Binder design against a MaoC-like domain-containing protein

This site on a MaoC-like domain-containing protein from Chloroflexota poses a mixed chemical problem. A strand offers backbone hydrogen bonds, while the helices beside it present nonpolar side chains alongside threonines and charged residues. A 78-residue minibinder has to meet all of these with one face. Structures and outcomes here are computed, so every shift in binding is a prediction rather than a measurement.

Target sequence: MTSTTSGRPLRSIQVQALNTAANSRGSIHDDEKAREMGYRGGLVPGVTVLAYMARLMRESFGNDWAIDGSFHGLIRRPVYEADMVTIVGQVTGESDRGVSVHLEVHDPEGNVCAVGEATTNAPLVEA

Starting binder: MFEAKEYRLSFGGRPVPGLKVRDYDEGEDYVLIILNEKQARKFLELIKKYKADAELVGDIAVIKVDENVEKIVLELLQ

This is the structural model for those sequences.
Amino acid sequence: MTSTTSGRPLRSIQVQALNTAANSRGSIHDDEKAREMGYRGGLVPGVTVLAYMARLMRESFGNDWAIDGSFHGLIRRPVYEADMVTIVGQVTGESDRGVSVHLEVHDPEGNVCAVGEATTNAPLVEA
Amino acid sequence: MFEAKEYRLSFGGRPVPGLKVRDYDEGEDYVLIILNEKQARKFLELIKKYKADAELVGDIAVIKVDENVEKIVLELLQ
Repeated sequence: MTSTTSGRPLRSIQVQALNTAANSRGSIHDDEKAREMGYRGGLVPGVTVLAYMARLMRESFGNDWAIDGSFHGLIRRPVYEADMVTIVGQVTGESDRGVSVHLEVHDPEGNVCAVGEATTNAPLVEA
Repeated sequence: MFEAKEYRLSFGGRPVPGLKVRDYDEGEDYVLIILNEKQARKFLELIKKYKADAELVGDIAVIKVDENVEKIVLELLQ
């Protein structure tokens, strides 16, 4: 049942994660500090992970996806520098307010690191 | 938690393909803007010029909102 929902899956994308805040000494994005806290290394910023989900929306619905749209996201698990993450999405509904999409970011082990919900009035496009 | 609501993102009265999100945990706002290839190259120059807290994620500019964001965006669009 779970993988056979009636919603249309989007074509996933893969991104090699980049920790753009690695030089933020003393923050959770700094390798030394993160390792003291029990993480494998510095964390990729949450807004960066959110942007990965926005990339899937842009690729699936075009440049205008965010006009009259909405978006929110929640970071659940760390994303690390150089990890190949997979961004997946599924259309969950259609209404007079547009198309609704559920988004997830998966790490290489298949864990869900982030979830998002987006809406758009733009039509689904083919890449 | 990040959230953008139903908004037309615009700068200088011009609509922009993107959105503004709020990081509710940190209390920070970010602008995410879809760029073409020429704009992406210009964006990298503007990060240095303004010492912006910003990054390019594929073709998406991610800019922490501060006093320079409008100038950066308007320069990108011209």

At the start, the binder's first strand pairs with the target's strand, binder F2 and A4 making backbone hydrogen bonds to target G73 and F71. The other binder strands lie mainly against the helical stretch from target G46 to R58. Each variant is made from, and compared with, the parent sequence, meaning the best design so far.

L19→I, in the binder's second strand, makes predicted binding stronger. Leucine lies against target W65, A66 and F71. Isoleucine keeps the two aromatic partners, while binder Y7 picks up A66 and a hydrogen bond to the backbone of target F71. Moving the side-chain branch closer to the backbone may let the neighbouring loop settle against the target. The change is carried forward.

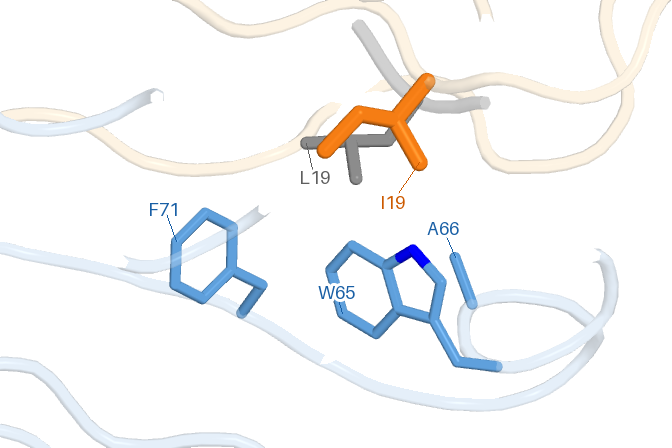
L19→I beside target W65, A66 and F71, with the old side chain in gray, the new one in orange and target residues in blue. The close-ups each come from a single predicted structure, whose polar contacts are dashed; the discussion ignores those that don't recur across predictions.

V69→A, in the binder's second helix, gives weaker predicted binding. Neither residue has a lasting contact with the target, and the scattered shifts elsewhere do not explain the result. A smaller side chain may support the binder's own fold less well.

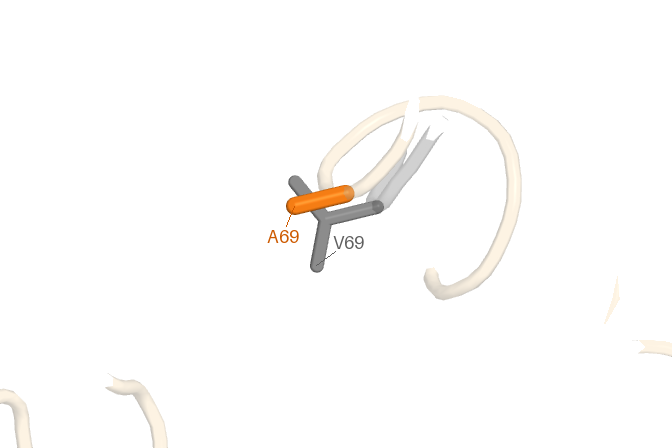
V69→A, with no target residue near enough to be drawn.

With I34→S, in the third strand, predicted binding is weaker. Isoleucine rests against target R58 and N63, whereas serine only grazes them and W65. Binder Y7 also loses its contacts with target A66 and F71. Arginine has a hydrocarbon stem beneath its charged tip, which a short polar side chain probably covers poorly.

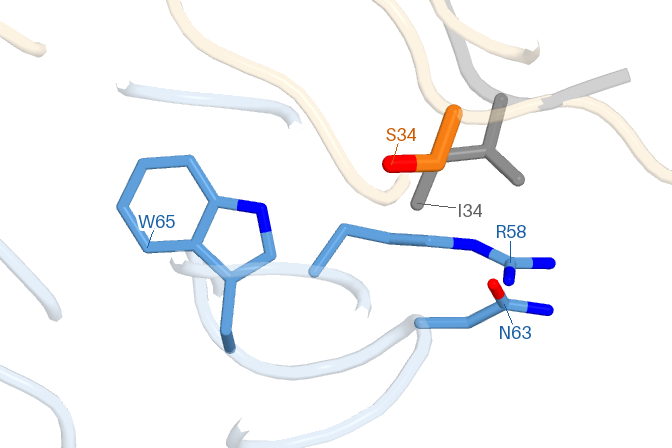
I34→S with target R58, N63 and W65.

V21→F, in the second strand, leaves predicted binding much weaker. Valine touches target L50, and phenylalanine reaches V47 as well. However, binder I19 comes away from target F71, and binder I60 from target A54. The ring appears too bulky for this spot, gaining a local contact at the cost of the surrounding fit.

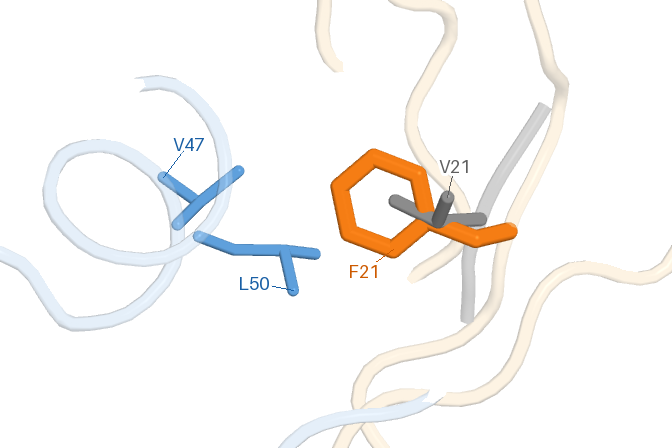
V21→F with target V47 and L50.

For G58→Y, in the loop between the fourth and fifth strands, predicted binding is much weaker. Glycine hardly reaches target R55, while tyrosine meets target V15, Y52 and R55 and hydrogen-bonds to the Q16 backbone. These added contacts do not account for the outcome. The turn may need a backbone shape that glycine adopts more easily than other residues.

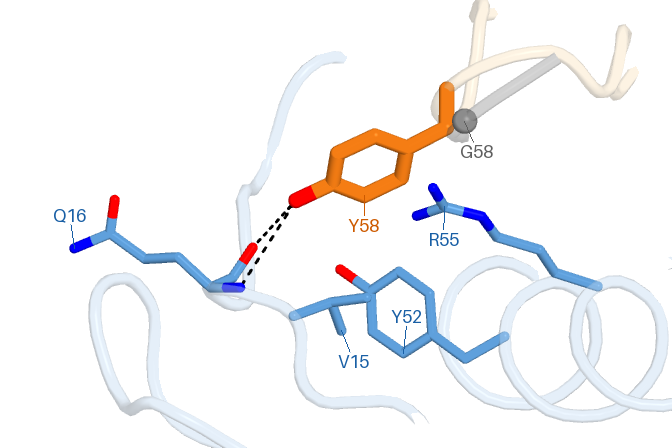
G58→Y with target V15, Q16, Y52 and R55.

I34→P makes predicted binding far weaker. Proline stays against target R58 but gives up N63. It also lacks a backbone NH and restricts backbone rotation, so it may distort the binder's third strand. That would add a structural cost to the loss of packing also seen with serine.

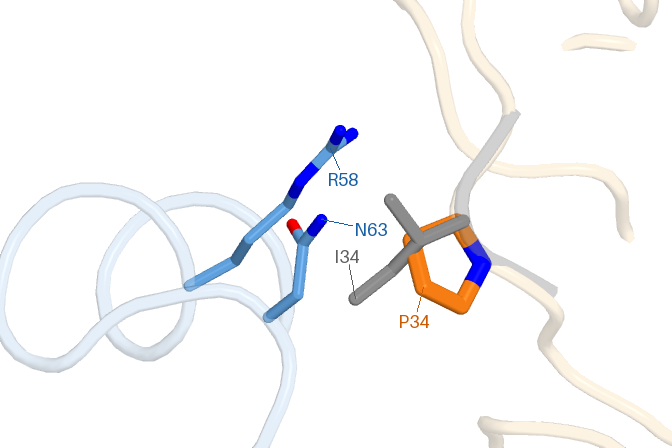
I34→P with target R58 and N63.

After F2→H, in the first strand, predicted binding is much weaker. Phenylalanine sits among target G46, V47, L50 and I75, with its backbone bonded to G73. The histidine variant cannot be placed reliably on the target, so its contacts are unknown. A smaller, more polar ring is plausibly a poor match for this nonpolar pocket.

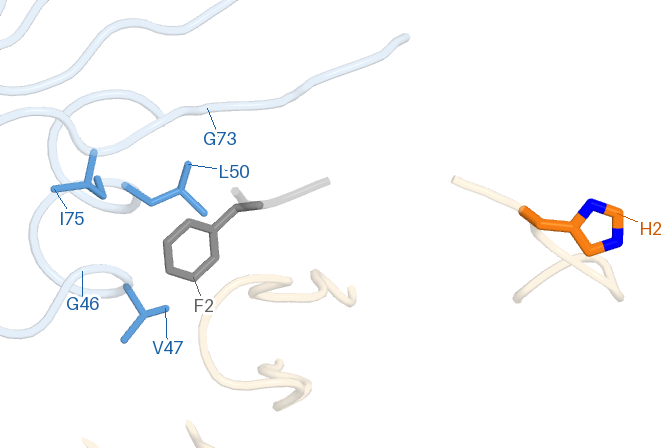
F2→H, with the variant laid onto the parent's pose, beside target G46, V47, L50, G73 and I75.

I60→V, in the fifth strand, results in much weaker predicted binding. Isoleucine presses against target A54 and R55, but valine only brushes A51 and R55. Binder I19 also loses target W65, and binder Y7 loses target A66 and F71. Removing a single carbon seems enough to loosen the fit well beyond this position.

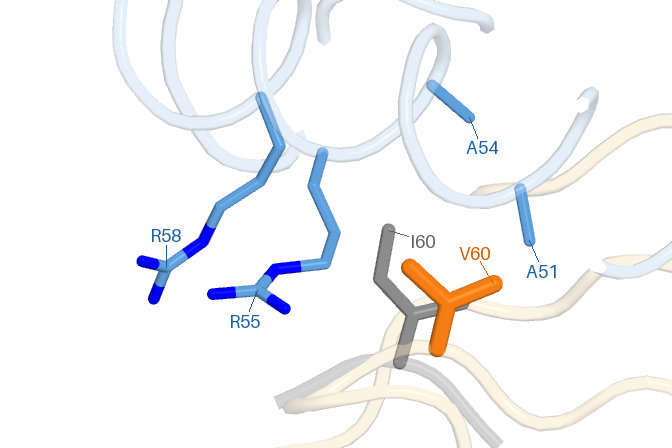
I60→V with target A51, A54, R55 and R58.

With F2→Y, predicted binding is weaker. Tyrosine keeps the pocket contacts and the bond to target G73, and adds a hydrogen bond to the target V47 backbone, while binder Y7 loses its bond to target F71. The new bond may not repay the cost of stripping water from the hydroxyl. Together with histidine, this suggests that the pocket prefers a wholly nonpolar ring.

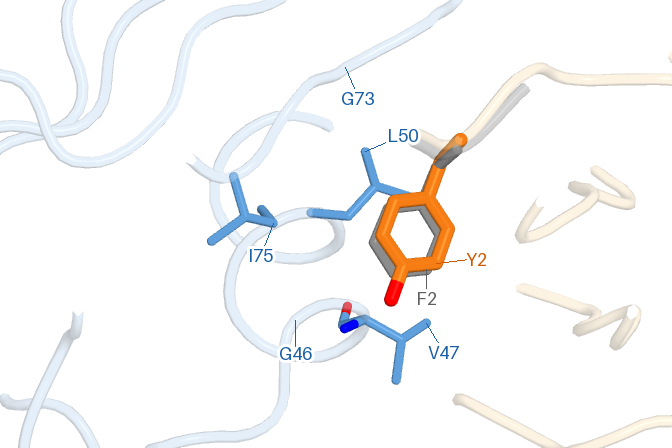
F2→Y with target G46, V47, L50, G73 and I75.

M1→N, at the binder's amino terminus, gives weaker predicted binding. Methionine lies against target H72, whereas asparagine touches L74 instead, and binder Y7 lets go of target A66 and F71. The longer, nonpolar methionine may help seat the first strand by covering the histidine ring.

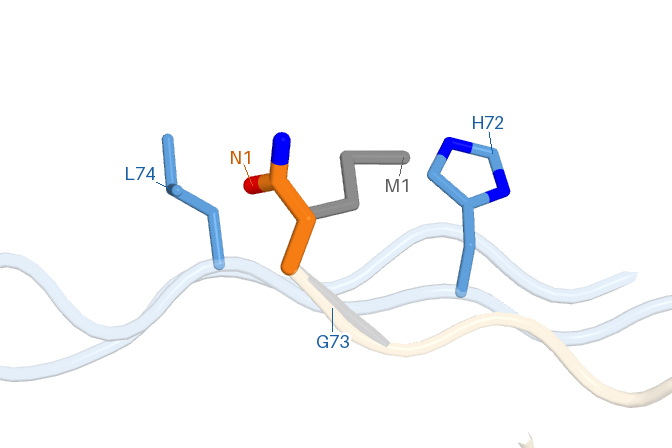
M1→N with target H72, G73 and L74.

Y30→W, in the third strand, makes predicted binding weaker. Both rings contact target V47, and no other contact shifts, so the interface offers no clear explanation. The larger ring finds no additional partner.

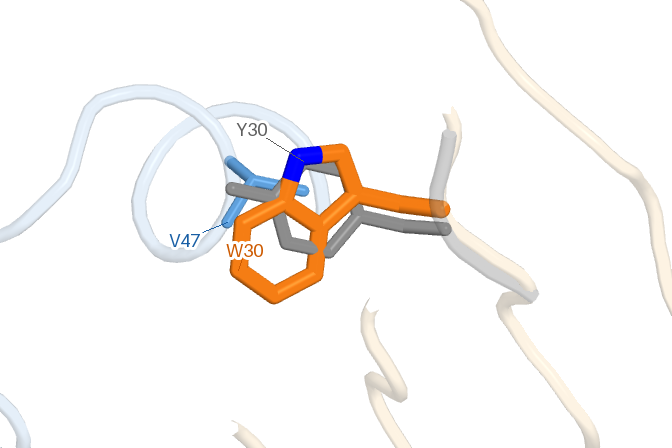
Y30→W with target V47.

For I60→R, predicted binding is far weaker. The packing against target A54 and R55 disappears, and the new positive charge lies near target R58, where repulsion is likely. Read alongside the valine variant, this suggests a need for a nonpolar side chain long enough to reach the helix.

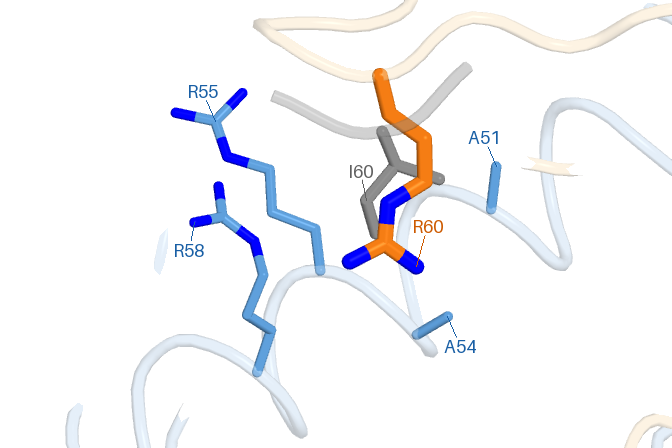
I60→R with target A51, A54, R55 and R58.

E55→G, in the fourth strand, leaves predicted binding weaker. Glutamate lies against target T20 and T48 and hydrogen-bonds to T48, while glycine makes only glancing contact with target T20 and A21. A carboxylate is a good acceptor for a threonine hydroxyl, so its loss probably matters. Glycine may also make the strand less stable.

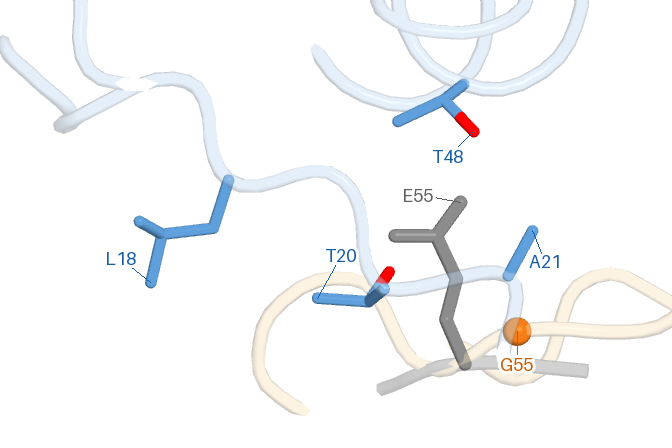
E55→G with target L18, T20, A21 and T48.

With Y7→F, in the loop after the first strand, predicted binding is stronger. Tyrosine contacts target A66, G69 and S70 and hydrogen-bonds to the F71 backbone. Phenylalanine gives up that bond but lies along the whole stretch from target W65 to S70. Binder R8 trades its salt bridge with target D68 for a backbone hydrogen bond to A66 and contact with I67, and binder A4 gains packing against target F71. Losing the hydroxyl seems to free the loop to fit more closely. This change joins L19→I in the parent sequence.

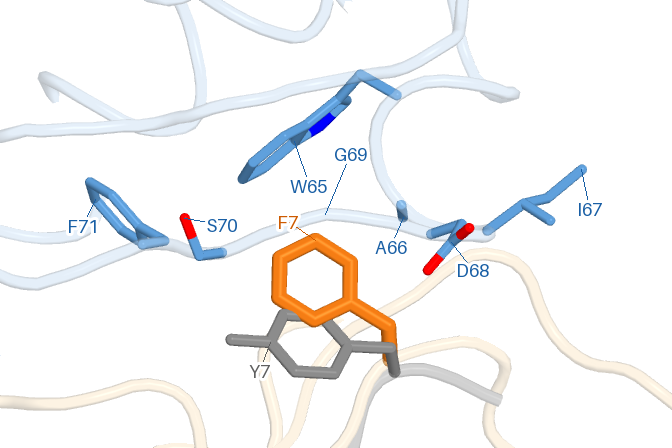
Y7→F with target residues W65 through F71.

D59→W, in the loop before the fifth strand, makes predicted binding much weaker. Aspartate both touches target R58 and forms a salt bridge with it, while tryptophan keeps only the touch. Binder R8 also loses its hold on target A66 and I67. Aromatic bulk is apparently no substitute for an opposite charge here.

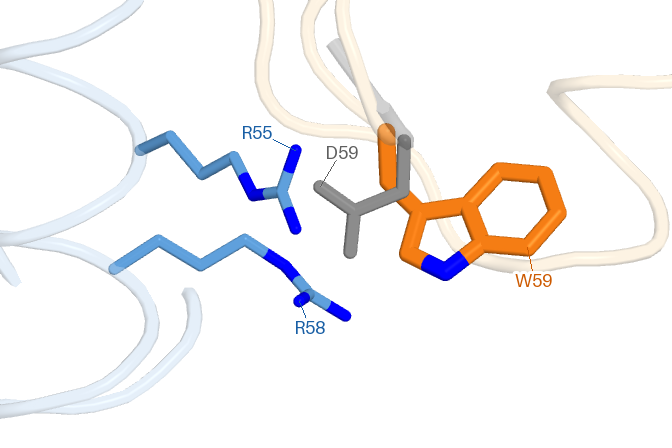
D59→W with target R55 and R58.

After V62→Q, in the fifth strand, predicted binding is weaker. Glutamine retains valine's contact with target V47 and adds packing and a hydrogen bond to T48. Binder E55, however, loses both of those interactions with the same threonine. The glutamine seems merely to displace an existing partner while bringing a polar group next to a nonpolar patch.

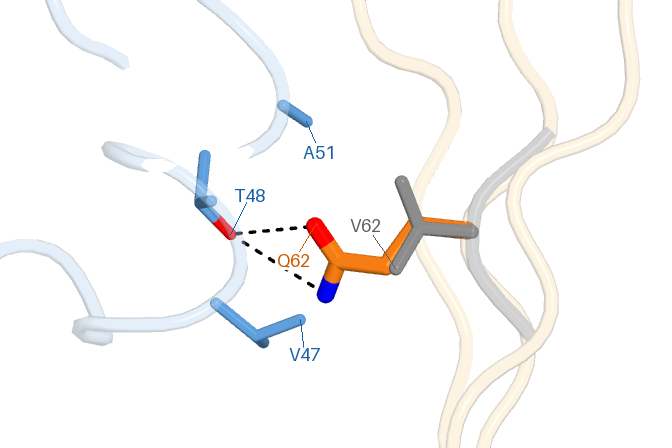
V62→Q with target V47, T48 and A51.

A4→F, in the first strand, gives far weaker predicted binding. The ring reaches target L50, F71, H72 and G73, but alanine's backbone bond to F71 is gone. Binder F7 loses target I67 and D68, and binder R8 returns to its D68 salt bridge in place of the bond to target A66. The added bulk probably pushes the paired strands apart and unseats the loop.

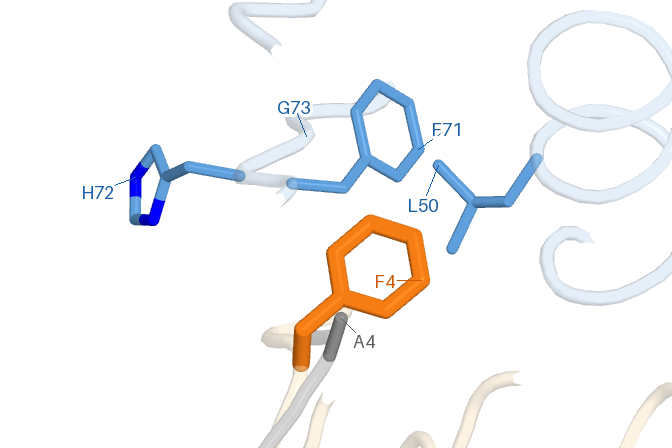
A4→F, with the old binder laid onto the new pose, beside target L50, F71, H72 and G73.

With R8→I, predicted binding is much weaker. Isoleucine still touches target I67, but the backbone bond to A66 is lost, and binder F7 comes away from target W65, A66 and I67. A side chain branched close to the backbone may disfavor the loop shape behind these contacts. The loss of positive charge near target D68 could also contribute.

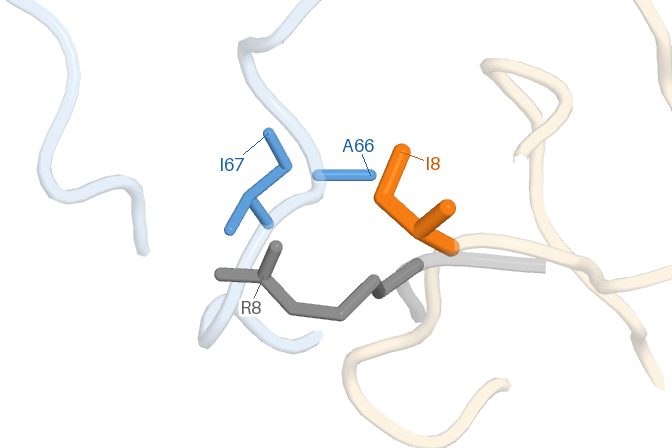
R8→I with target A66 and I67.

The best design carries L19→I + Y7→F. Its predicted binding is much stronger than that of the starting binder, and its interface is modelled with confidence.

Final binder: MFEAKEFRLSFGGRPVPGIKVRDYDEGEDYVLIILNEKQARKFLELIKKYKADAELVGDIAVIKVDENVEKIVLELLQ

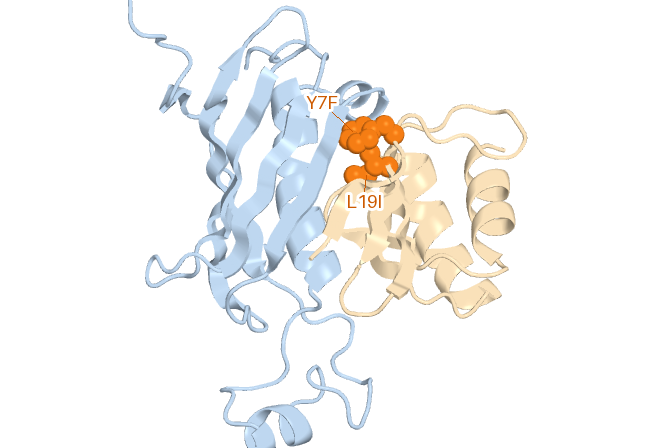
The whole final complex, with the target in pale blue, the binder in pale orange and the side chains that differ from the start as orange spheres.

Against this target, the predictions favor a binder strand that pairs closely with target F71 and G73. On the binder, that means a nonpolar phenylalanine at position 2, a small residue at 4, and methionine over asparagine at 1. The next loop fares best with phenylalanine at 7, spread along target W65 to S70, and arginine at 8, whose backbone bonds to target A66. Isoleucine at binder position 19 suits the nearby aromatic pair, target W65 and F71.

Across the target's helix, the predictions favor closely sized, mostly nonpolar binder side chains: valine at 21 and 62, isoleucine at 34 and 60, and tyrosine over tryptophan at 30. Acidic residues are preferred at two spots, binder E55 against target T48 and binder D59 against target R58, with glycine kept at binder position 58 in the turn.

The predictions disfavor large rings at binder positions 4, 21, 58 and 59, added polarity at 2 and 62, shorter side chains at 34 and 60, positive charge beside target R58, and proline or glycine at the strand positions tried. Even trimming binder V69, away from the interface, carries a cost. An extra contact or hydrogen bond is a poor guide by itself, and is best judged by what happens to the strand pairing and packing around it.